Engineer: The target is the molybdopterin synthase sulfur carrier subunit from Myxococcales, with this sequence: MTSTTDAPTTDPRDTASGGREVQVLYFAALREQVGRAEEQLTLPAGEVRVAELVRLLEAKHPQLRLDAVRVALNEEFADASAPVAPGDVVALIPPVSGG

The binder starts as this antibody Fv, numbered sequentially along each chain: VH: DVQLQESGPSLVKPSQTLSLTCSVTGDSITRGPSSWIRKFPGNRLEYMGYVFLFGLTEYNPSLKSRISITRDTSKNQYYLDLNSVTTEDTATYYCANRNFAYWGQGTLVTVSA VL: DIVLTQSPATLSVTPGNSVSLSCRASQSVGDNLHWYQQKSHESPRLLIKYASQRESGIPSRFRGRGRGTRFRLSINSVETEDFGMYFCQQTFDANATFGGGTKLEIK

Predicted complex (target, then binder):
Amino acid sequence: MTSTTDAPTTDPRDTASGGREVQVLYFAALREQVGRAEEQLTLPAGEVRVAELVRLLEAKHPQLRLDAVRVALNEEFADASAPVAPGDVVALIPPVSGG
Amino acid sequence: DVQLQESGPSLVKPSQTLSLTCSVTGDSITRGPSSWIRKFPGNRLEYMGYVFLFGLTEYNPSLKSRISITRDTSKNQYYLDLNSVTTEDTATYYCANRNFAYWGQGTLVTVSA
Amino acid sequence: DIVLTQSPATLSVTPGNSVSLSCRASQSVGDNLHWYQQKSHESPRLLIKYASQRESGIPSRFRGRGRGTRFRLSINSVETEDFGMYFCQQTFDANATFGGGTKLEIK
């Protein structure tokens, strides 16, 4: 079993193999609160909705205040009940200016 | 399969605007930020900025006064405009997708009188 | 701006030997550090994302480690197709700067 055995398979050192990840983008003040512009978030098993995603992010980043923040999934604003799928890009949009 | 392709002029005169198009197939540009990067002679890479949903942009501060990145989702294309170019803007220009997993082949733009 | 400093600038290696490339950030970038390979006349190729996550299709001889300000890319048993430029990039800041690169060349 010494022939080219580097087949692309899940390696314990490879954390990106699960296929249950979303990319989270932080803008403006949220970027400052989290301290980064983006991150990869692994979704728990089963169906995940925006409300659960928000709770996961608040748990991961206790300094975050997301109660006035709008969530966009793949460029569409989504309410708390909208499903979140692996591979989604989740943008956290701060409230409109002027407020 | 995701593919990105840069197009535009290969020669631009100083003080003019450099304008490039990135055409994307196999994925929608609405799925994440659409970026431009350039490589100078001597192999130095410079991140230029991105455009994303609702026209949100983030630019390299050193370019902010003269860069514009825009998109047309109906054509699945996005664009770079770099104003007031000088010979120091001679570089190979790349477009890349939201996680930099896919890059265009690059297009050399020479700025010369 | 977050400056990424790569060392060495050039690394000569005989195929079959292992190497380690360094990337140092001017401030902490957490795990938002990514590695690319660029061969002559090709576009950059993503190897490692988020410090240690190998991109799909990348051979297991490529391994990333590090967090904060110090990162390394290891190539175990270098193969002839591995020669070229290697760049690190951070996405911690919206201005996603690159390092200056390390040239990996045949000894």

Where does it sit?

Analyst: Every structure and outcome here is computed, not measured. The heavy chain covers target strand residues Leu25 and Val89, loop residues Phe27, Glu75 and Phe77, and helical Arg31. The light chain lies along the target's stretch from Gly35 to Gln40.

Engineer: The first trial combines heavy-chain p.Phe52Tyr and p.Asn99Arg with light-chain p.Gln53Thr. What happens?

Analyst: It is predicted to bind worse than the start. Heavy-chain Phe52, in CDR-H2, originally rests against target Leu25, Phe27 and Val89, while Asn99 in CDR-H3 has no steady partner. Light-chain Gln53, in CDR-L2, hydrogen-bonds to target Gln40. The variant cannot be placed reliably, so the cause is unclear.

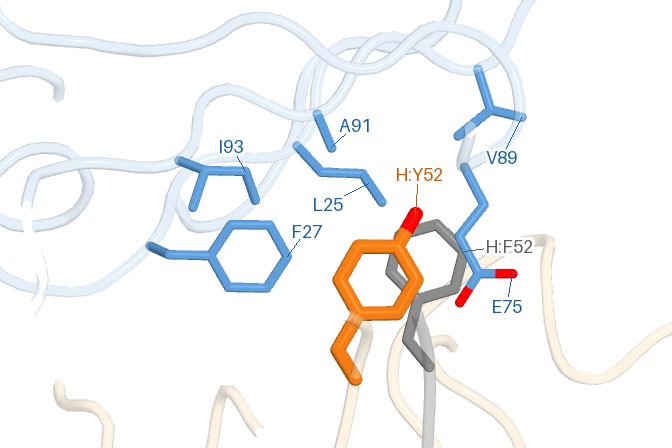
Heavy-chain p.Phe52Tyr, old side chain gray and new orange, with target residues including Leu25, Phe27 and Val89 in blue. In every panel, a dashed line is a polar contact in that particular model; only those that persist from model to model count as bonds in the text.

Engineer: What about light-chain p.Gly30Ile with p.Gln53Thr?

Analyst: That comes out far behind the start in the prediction. Gly30, in CDR-L1, has no stable contact to lose, and the shorter threonine might not reach target Gln40. Without a dependable pose, neither mutation can be singled out.

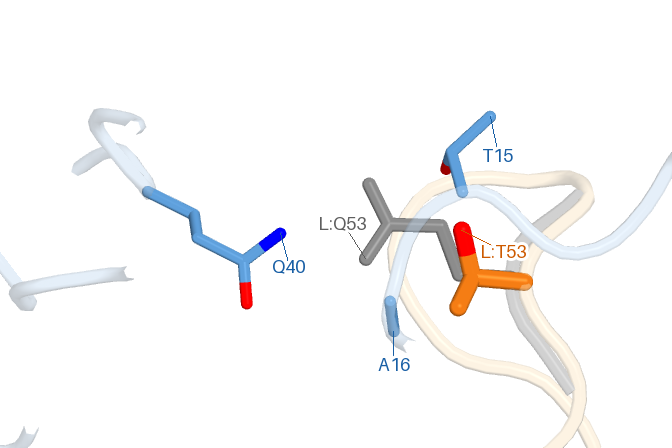
Light-chain p.Gln53Thr, overlaid on the earlier pose near target Thr15, Ala16 and Gln40.

Engineer: And light-chain p.Gln53Asp with p.Phe92Asn?

Analyst: Predicted binding is greatly reduced from the start. Phe92, in CDR-L3, lies against target Gly35 and Arg36 and shares a backbone hydrogen bond with Ala37. Asparagine offers less packing surface, and aspartate shortens and charges the partner of target Gln40. Either could matter, but the new arrangement is uncertain.

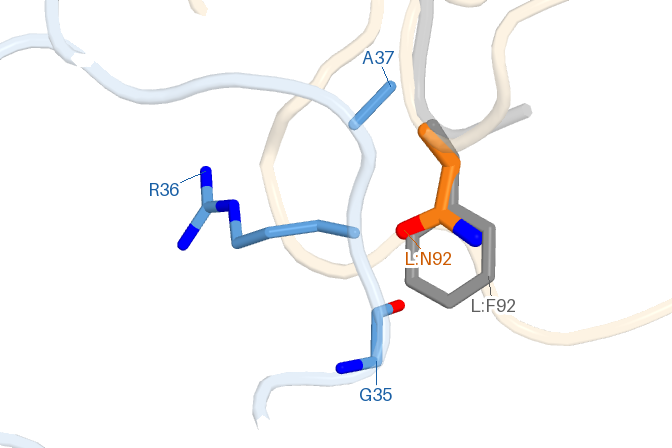
Light-chain p.Phe92Asn, overlaid on the earlier pose beside target Gly35, Arg36 and Ala37.

Engineer: How does heavy-chain p.Leu53Val fare alone?

Analyst: The calculation strongly disfavors it. In the start, this CDR-H2 leucine leans on target Glu75; with valine, no trustworthy pose emerges. Both are hydrophobic, so leucine's extra reach, or its branching farther from the backbone, probably matters.

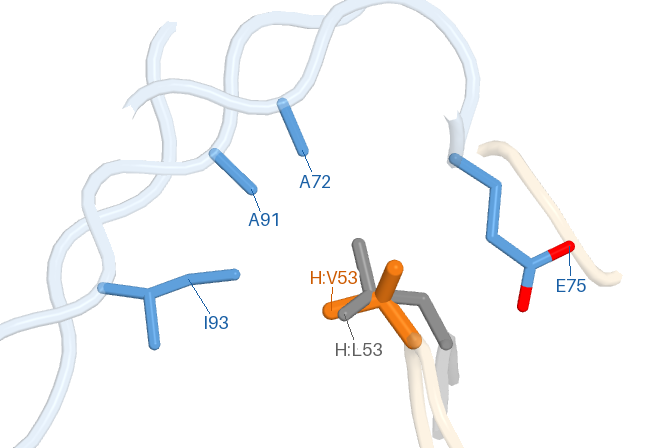
Heavy-chain p.Leu53Val with target Ala72, Glu75, Ala91 and Ile93.

Engineer: What of heavy-chain p.Arg31Gly and p.Leu56Phe with light-chain p.Asn32Gln?

Analyst: They are predicted to bind much worse than the start. Heavy-chain Arg31 only grazes target Asn74 and Val89, as heavy-chain Leu56 does target Phe27. Light-chain Asn32 hydrogen-bonds to target Arg36 and the Glu38 backbone. A longer amide might spoil that geometry, though no reliable structure shows it.

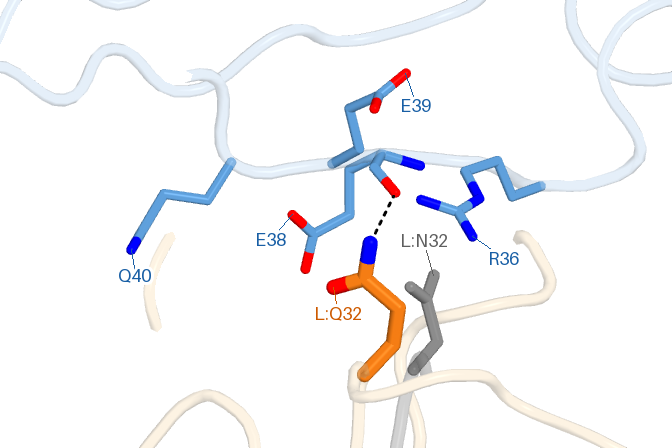
Light-chain p.Asn32Gln near target Arg36, Glu38 and Gln40.

Engineer: Suppose heavy-chain p.Arg31Tyr accompanies light-chain p.Asp93Tyr?

Analyst: The pair falls far behind the start in the prediction. Both original residues are peripheral, with Asp93 in CDR-L3 just brushing target Ala37. The variant's placement is unresolved, and such faint contacts do not explain the loss.

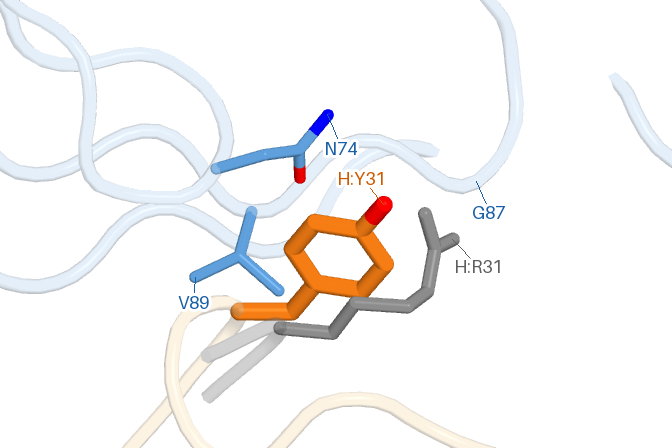
Heavy-chain p.Arg31Tyr, overlaid on the earlier pose near target Asn74, Gly87 and Val89.

Engineer: And light-chain p.Tyr50Arg, p.Asp93Tyr and p.Ala94Ile?

Analyst: These are heavily disfavored by the calculation, so the start remains the best design so far. Tyr50, in CDR-L2, hydrogen-bonds to target Glu38 and lies against it and Gln40; the other two positions only skim the target. Losing the ring is a plausible cost, but the new contacts cannot be assigned.

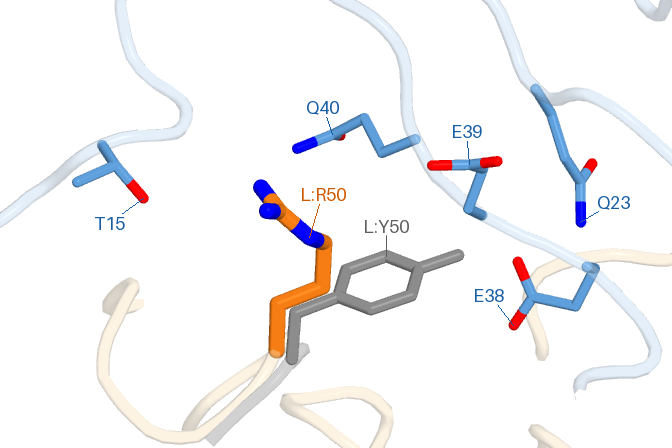
Light-chain p.Tyr50Arg, overlaid on the earlier pose near target Glu38, Glu39 and Gln40.

Engineer: What about heavy-chain p.Phe52Tyr with p.Leu56Pro?

Analyst: That comes out far ahead in the prediction, and both mutations carry forward. Tyr52 keeps target Leu25 and Phe27, exchanging Val89 for Glu75 and Ala91. Pro56, like the leucine, only grazes target Phe27. Between them, heavy-chain Phe54 gains packing against target Ala72 and Ile93. Proline may shape CDR-H2 so that both rings settle onto this largely hydrophobic patch, but neither mutation is isolated.

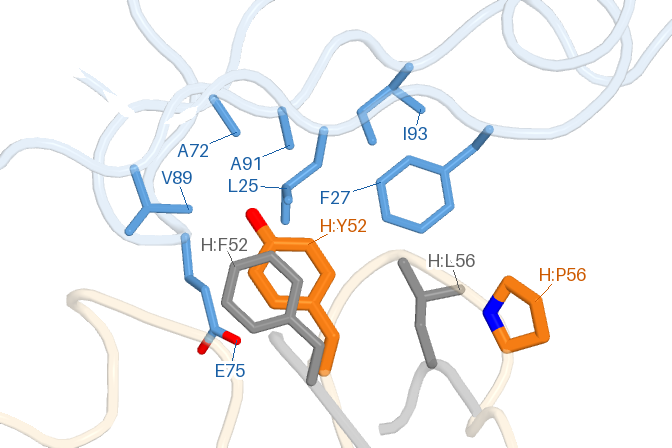
Heavy-chain p.Phe52Tyr and p.Leu56Pro with target Leu25, Phe27, Glu75 and Ala91.

Engineer: How does light-chain p.Gly30Ile fare on that design?

Analyst: Predicted binding is improved, and the mutation is kept. Where glycine has no steady contact, isoleucine rests against target Arg36, plausibly using the hydrocarbon stretch of that charged side chain. Its earlier appearance in a disfavored pair shows how a combination can mislead about one member.

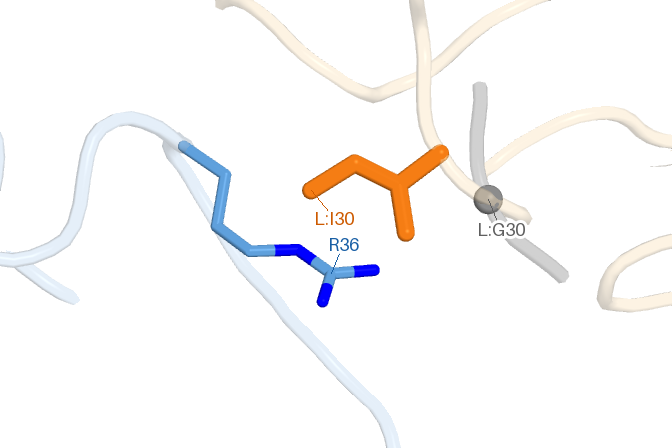
Light-chain p.Gly30Ile beside target Arg36.

Engineer: What follows from heavy-chain p.Glu58Gln with light-chain p.Ile30Asp and p.Tyr50Arg?

Analyst: They are predicted to bind far worse than the best design so far. Heavy-chain position 58 trades its salt bridge with target Arg31 for a hydrogen bond. Light-chain Asp30 replaces packing with a salt bridge to target Arg36. Light-chain Arg50 pairs with target Glu21 and still touches Gln40, but leaves Glu38 and Glu39. The binder shifts, parting heavy-chain Arg98 from target Val89 and light-chain Gln53 from target Gln40. The new salt bridges apparently cannot repay these losses.

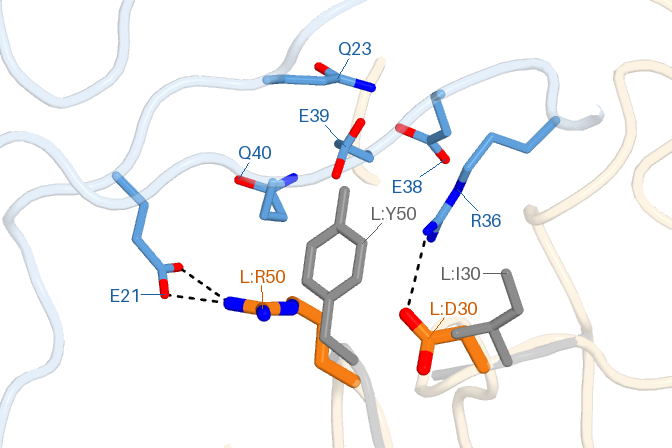
Light-chain p.Tyr50Arg and p.Ile30Asp with target Glu21, Arg36, Glu38 and Gln40.

Engineer: And heavy-chain p.Ile29Val with light-chain p.Arg54Lys?

Analyst: Predicted binding is sharply reduced. Valine loses a faint CDR-H1 contact with target Glu75, and lysine fails to keep the CDR-L2 salt bridge to target Asp14. The binder moves, gaining contacts with target Phe27, Gly35 and Glu75, but losing the Arg31 salt bridge, Val89 packing and a hydrogen bond to Glu75. Even conservative mutations seem able to unsettle distant contacts.

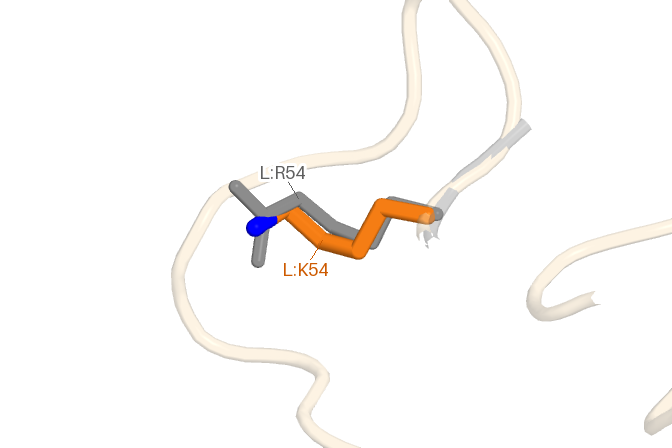
Light-chain p.Arg54Lys, with the old binder overlaid on the new pose and no target residue near enough to draw.

Engineer: What about heavy-chain p.Thr30Gly with light-chain p.Gln53Arg?

Analyst: Predicted binding is essentially unchanged, and neither is kept. Glycine, like threonine, brushes target Asn74 and Glu75. Arginine swaps the hydrogen bond to target Gln40 for a salt bridge with Glu21. Elsewhere the heavy chain gains contacts with target Phe27 and Arg31, while its Tyr52 loses target Leu25. These exchanges may cancel.

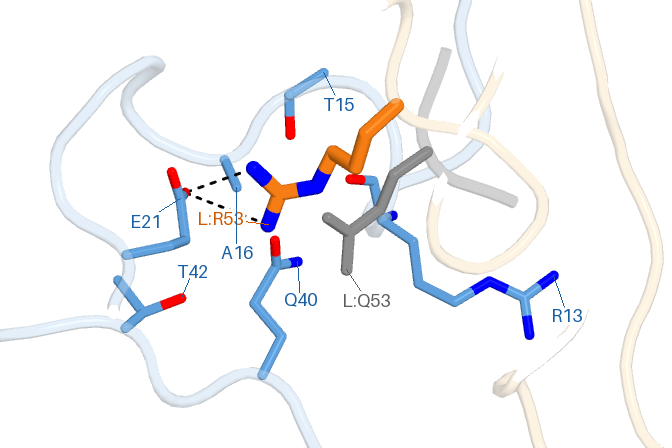
Light-chain p.Gln53Arg with target residues including Glu21 and Gln40.

Engineer: How about heavy-chain p.Phe54Leu with light-chain p.Asp31Trp and p.Asp93Leu?

Analyst: The calculation disfavors this trial. Heavy-chain Leu54 retains target Glu75 and Phe77 and adds Glu76, but gives up Ala72 and Ile93. Light-chain Trp31 forfeits the salt bridge to target Arg36, and light-chain Leu93 stays marginal. As the pose shifts, packing grows at target Phe27, while contacts with Val89, Arg36 and Glu39 drop away. The missing ring and charge are both plausible causes.

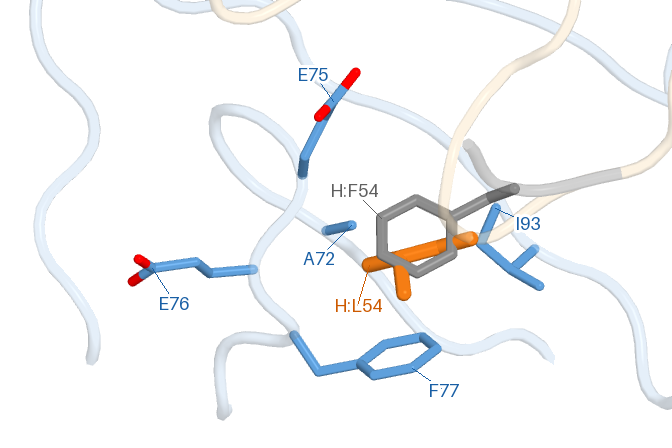
Heavy-chain p.Phe54Leu with target Ala72, Glu75, Phe77 and Ile93.

Engineer: And heavy-chain p.Gly32Asp, p.Tyr52Gly and p.Arg98Gly?

Analyst: They come out far behind in the prediction. The glycines remove side chains covering target Leu25, Phe27, Glu75, Ala91 and Val89, while aspartate may put a negative charge near target Glu75. Lost packing and repulsion are only inferences, since the variant has no convincing placement.

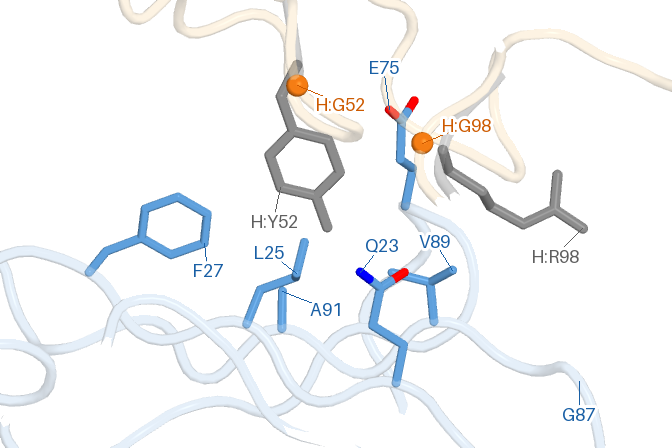
Heavy-chain p.Tyr52Gly and p.Arg98Gly, overlaid on the earlier pose near target Leu25, Phe27 and Val89.

Engineer: What of heavy-chain p.Arg98Tyr with light-chain p.Ser52Thr and p.Phe92Tyr?

Analyst: This is predicted to bind better and becomes the best design so far. Tyr98, in CDR-H3, keeps the packing against target Val89, perhaps suiting that nonpolar residue better than arginine. Light-chain Tyr92 preserves phenylalanine's contacts and adds a hydrogen bond to the target's Gly35 backbone. Light-chain Thr52 loses only glancing contacts. Elsewhere, heavy-chain Thr30 settles against target Glu75, and light-chain Arg63 loses a salt bridge to target Asp14. The credit cannot be divided.

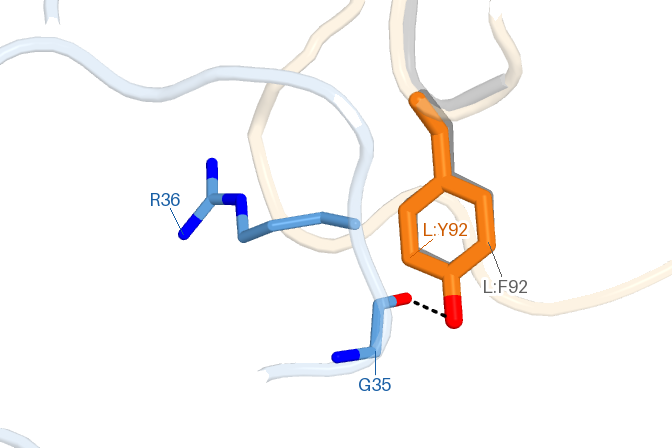
Light-chain p.Phe92Tyr beside target Gly35 and Arg36.

Engineer: How do heavy-chain p.Tyr52Leu and p.Glu58Phe fare?

Analyst: Predicted binding is reduced. Leucine holds target Phe27 and Glu75 but no longer reaches Leu25 or Ala91, and phenylalanine abandons the salt bridge to target Arg31. Extra CDR-H2 packing against target Glu76 and Phe27 appears insufficient to compensate.

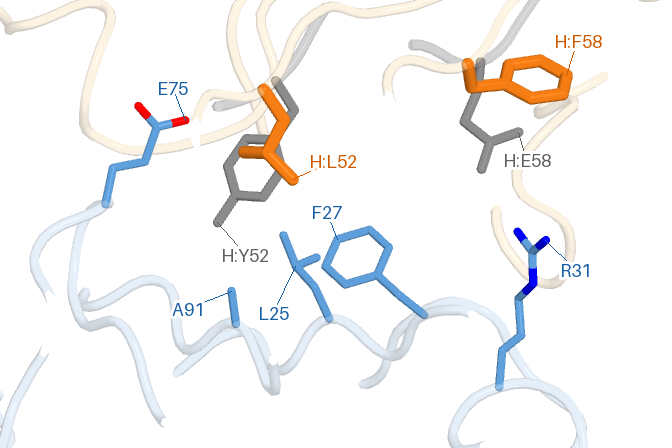
Heavy-chain p.Tyr52Leu and p.Glu58Phe with target Leu25, Phe27, Arg31 and Ala91.

Engineer: And light-chain p.Thr52His with p.Ala94Met?

Analyst: They come out about level in the prediction and are not kept. Histidine brushes target Pro12 and Thr15, where threonine has no steady partner. Methionine turns a faint touch on target Ala37 into packing. These peripheral additions seem to contribute little.

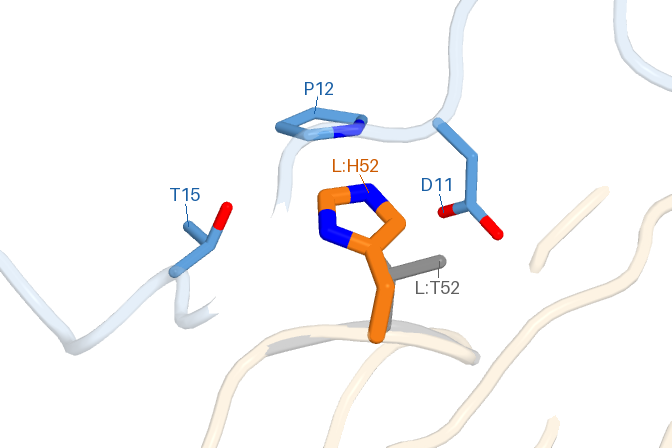
Light-chain p.Thr52His near target Asp11, Pro12 and Thr15, with the old binder overlaid on the new pose.

Engineer: Which design is best overall?

Analyst: The one carrying heavy-chain p.Phe52Tyr, p.Leu56Pro and p.Arg98Tyr with light-chain p.Gly30Ile, p.Ser52Thr and p.Phe92Tyr. It is predicted to bind far better than the start, with a confidently modelled interface. Its sequence is: VH: DVQLQESGPSLVKPSQTLSLTCSVTGDSITRGPSSWIRKFPGNRLEYMGYVYLFGPTEYNPSLKSRISITRDTSKNQYYLDLNSVTTEDTATYYCANYNFAYWGQGTLVTVSA VL: DIVLTQSPATLSVTPGNSVSLSCRASQSVIDNLHWYQQKSHESPRLLIKYATQRESGIPSRFRGRGRGTRFRLSINSVETEDFGMYFCQQTYDANATFGGGTKLEIK

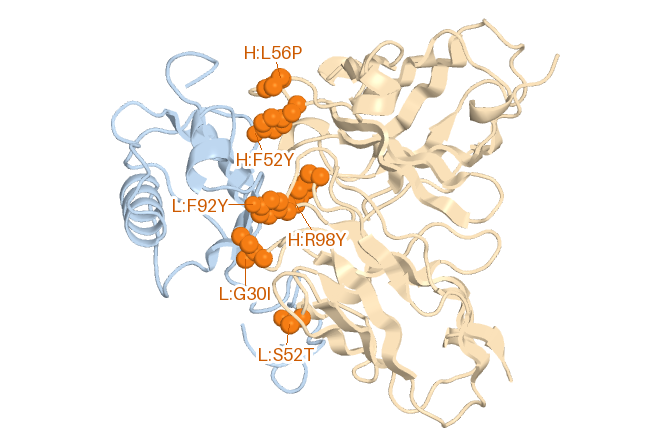
The final complex, target pale blue and binder pale orange, with side chains that differ from the start as orange spheres.

Engineer: So what does this target want from a binder?

Analyst: On the heavy chain, the predictions favor Tyr52, Leu53 and Phe54, accompanied by Pro56, laying aromatic and hydrophobic side chains across target Leu25, Phe27, Ala72, Glu75, Phe77, Ala91 and Ile93. Heavy-chain Tyr98 covers target Val89, while heavy-chain Glu58 and Arg71 supply opposite charges for target Arg31 and Glu75.

On the light chain, they favor surrounding target Arg36 with hydrophobic Ile30, acidic Asp31, the short amide of Asn32 and aromatic Tyr92. The hydroxyl-bearing light-chain Tyr50 and Thr91 hydrogen-bond to target Glu38, and light-chain Gln53 to target Gln40, though that bond appears replaceable.

The predictions disfavor valine at heavy-chain position 53. Less certainly, because the mutations come in groups, they argue against removing interface rings, disturbing the salt bridges to target Arg31 and Arg36, or replacing light-chain Arg54. They favor adding packing or hydrogen bonds while preserving the existing fit.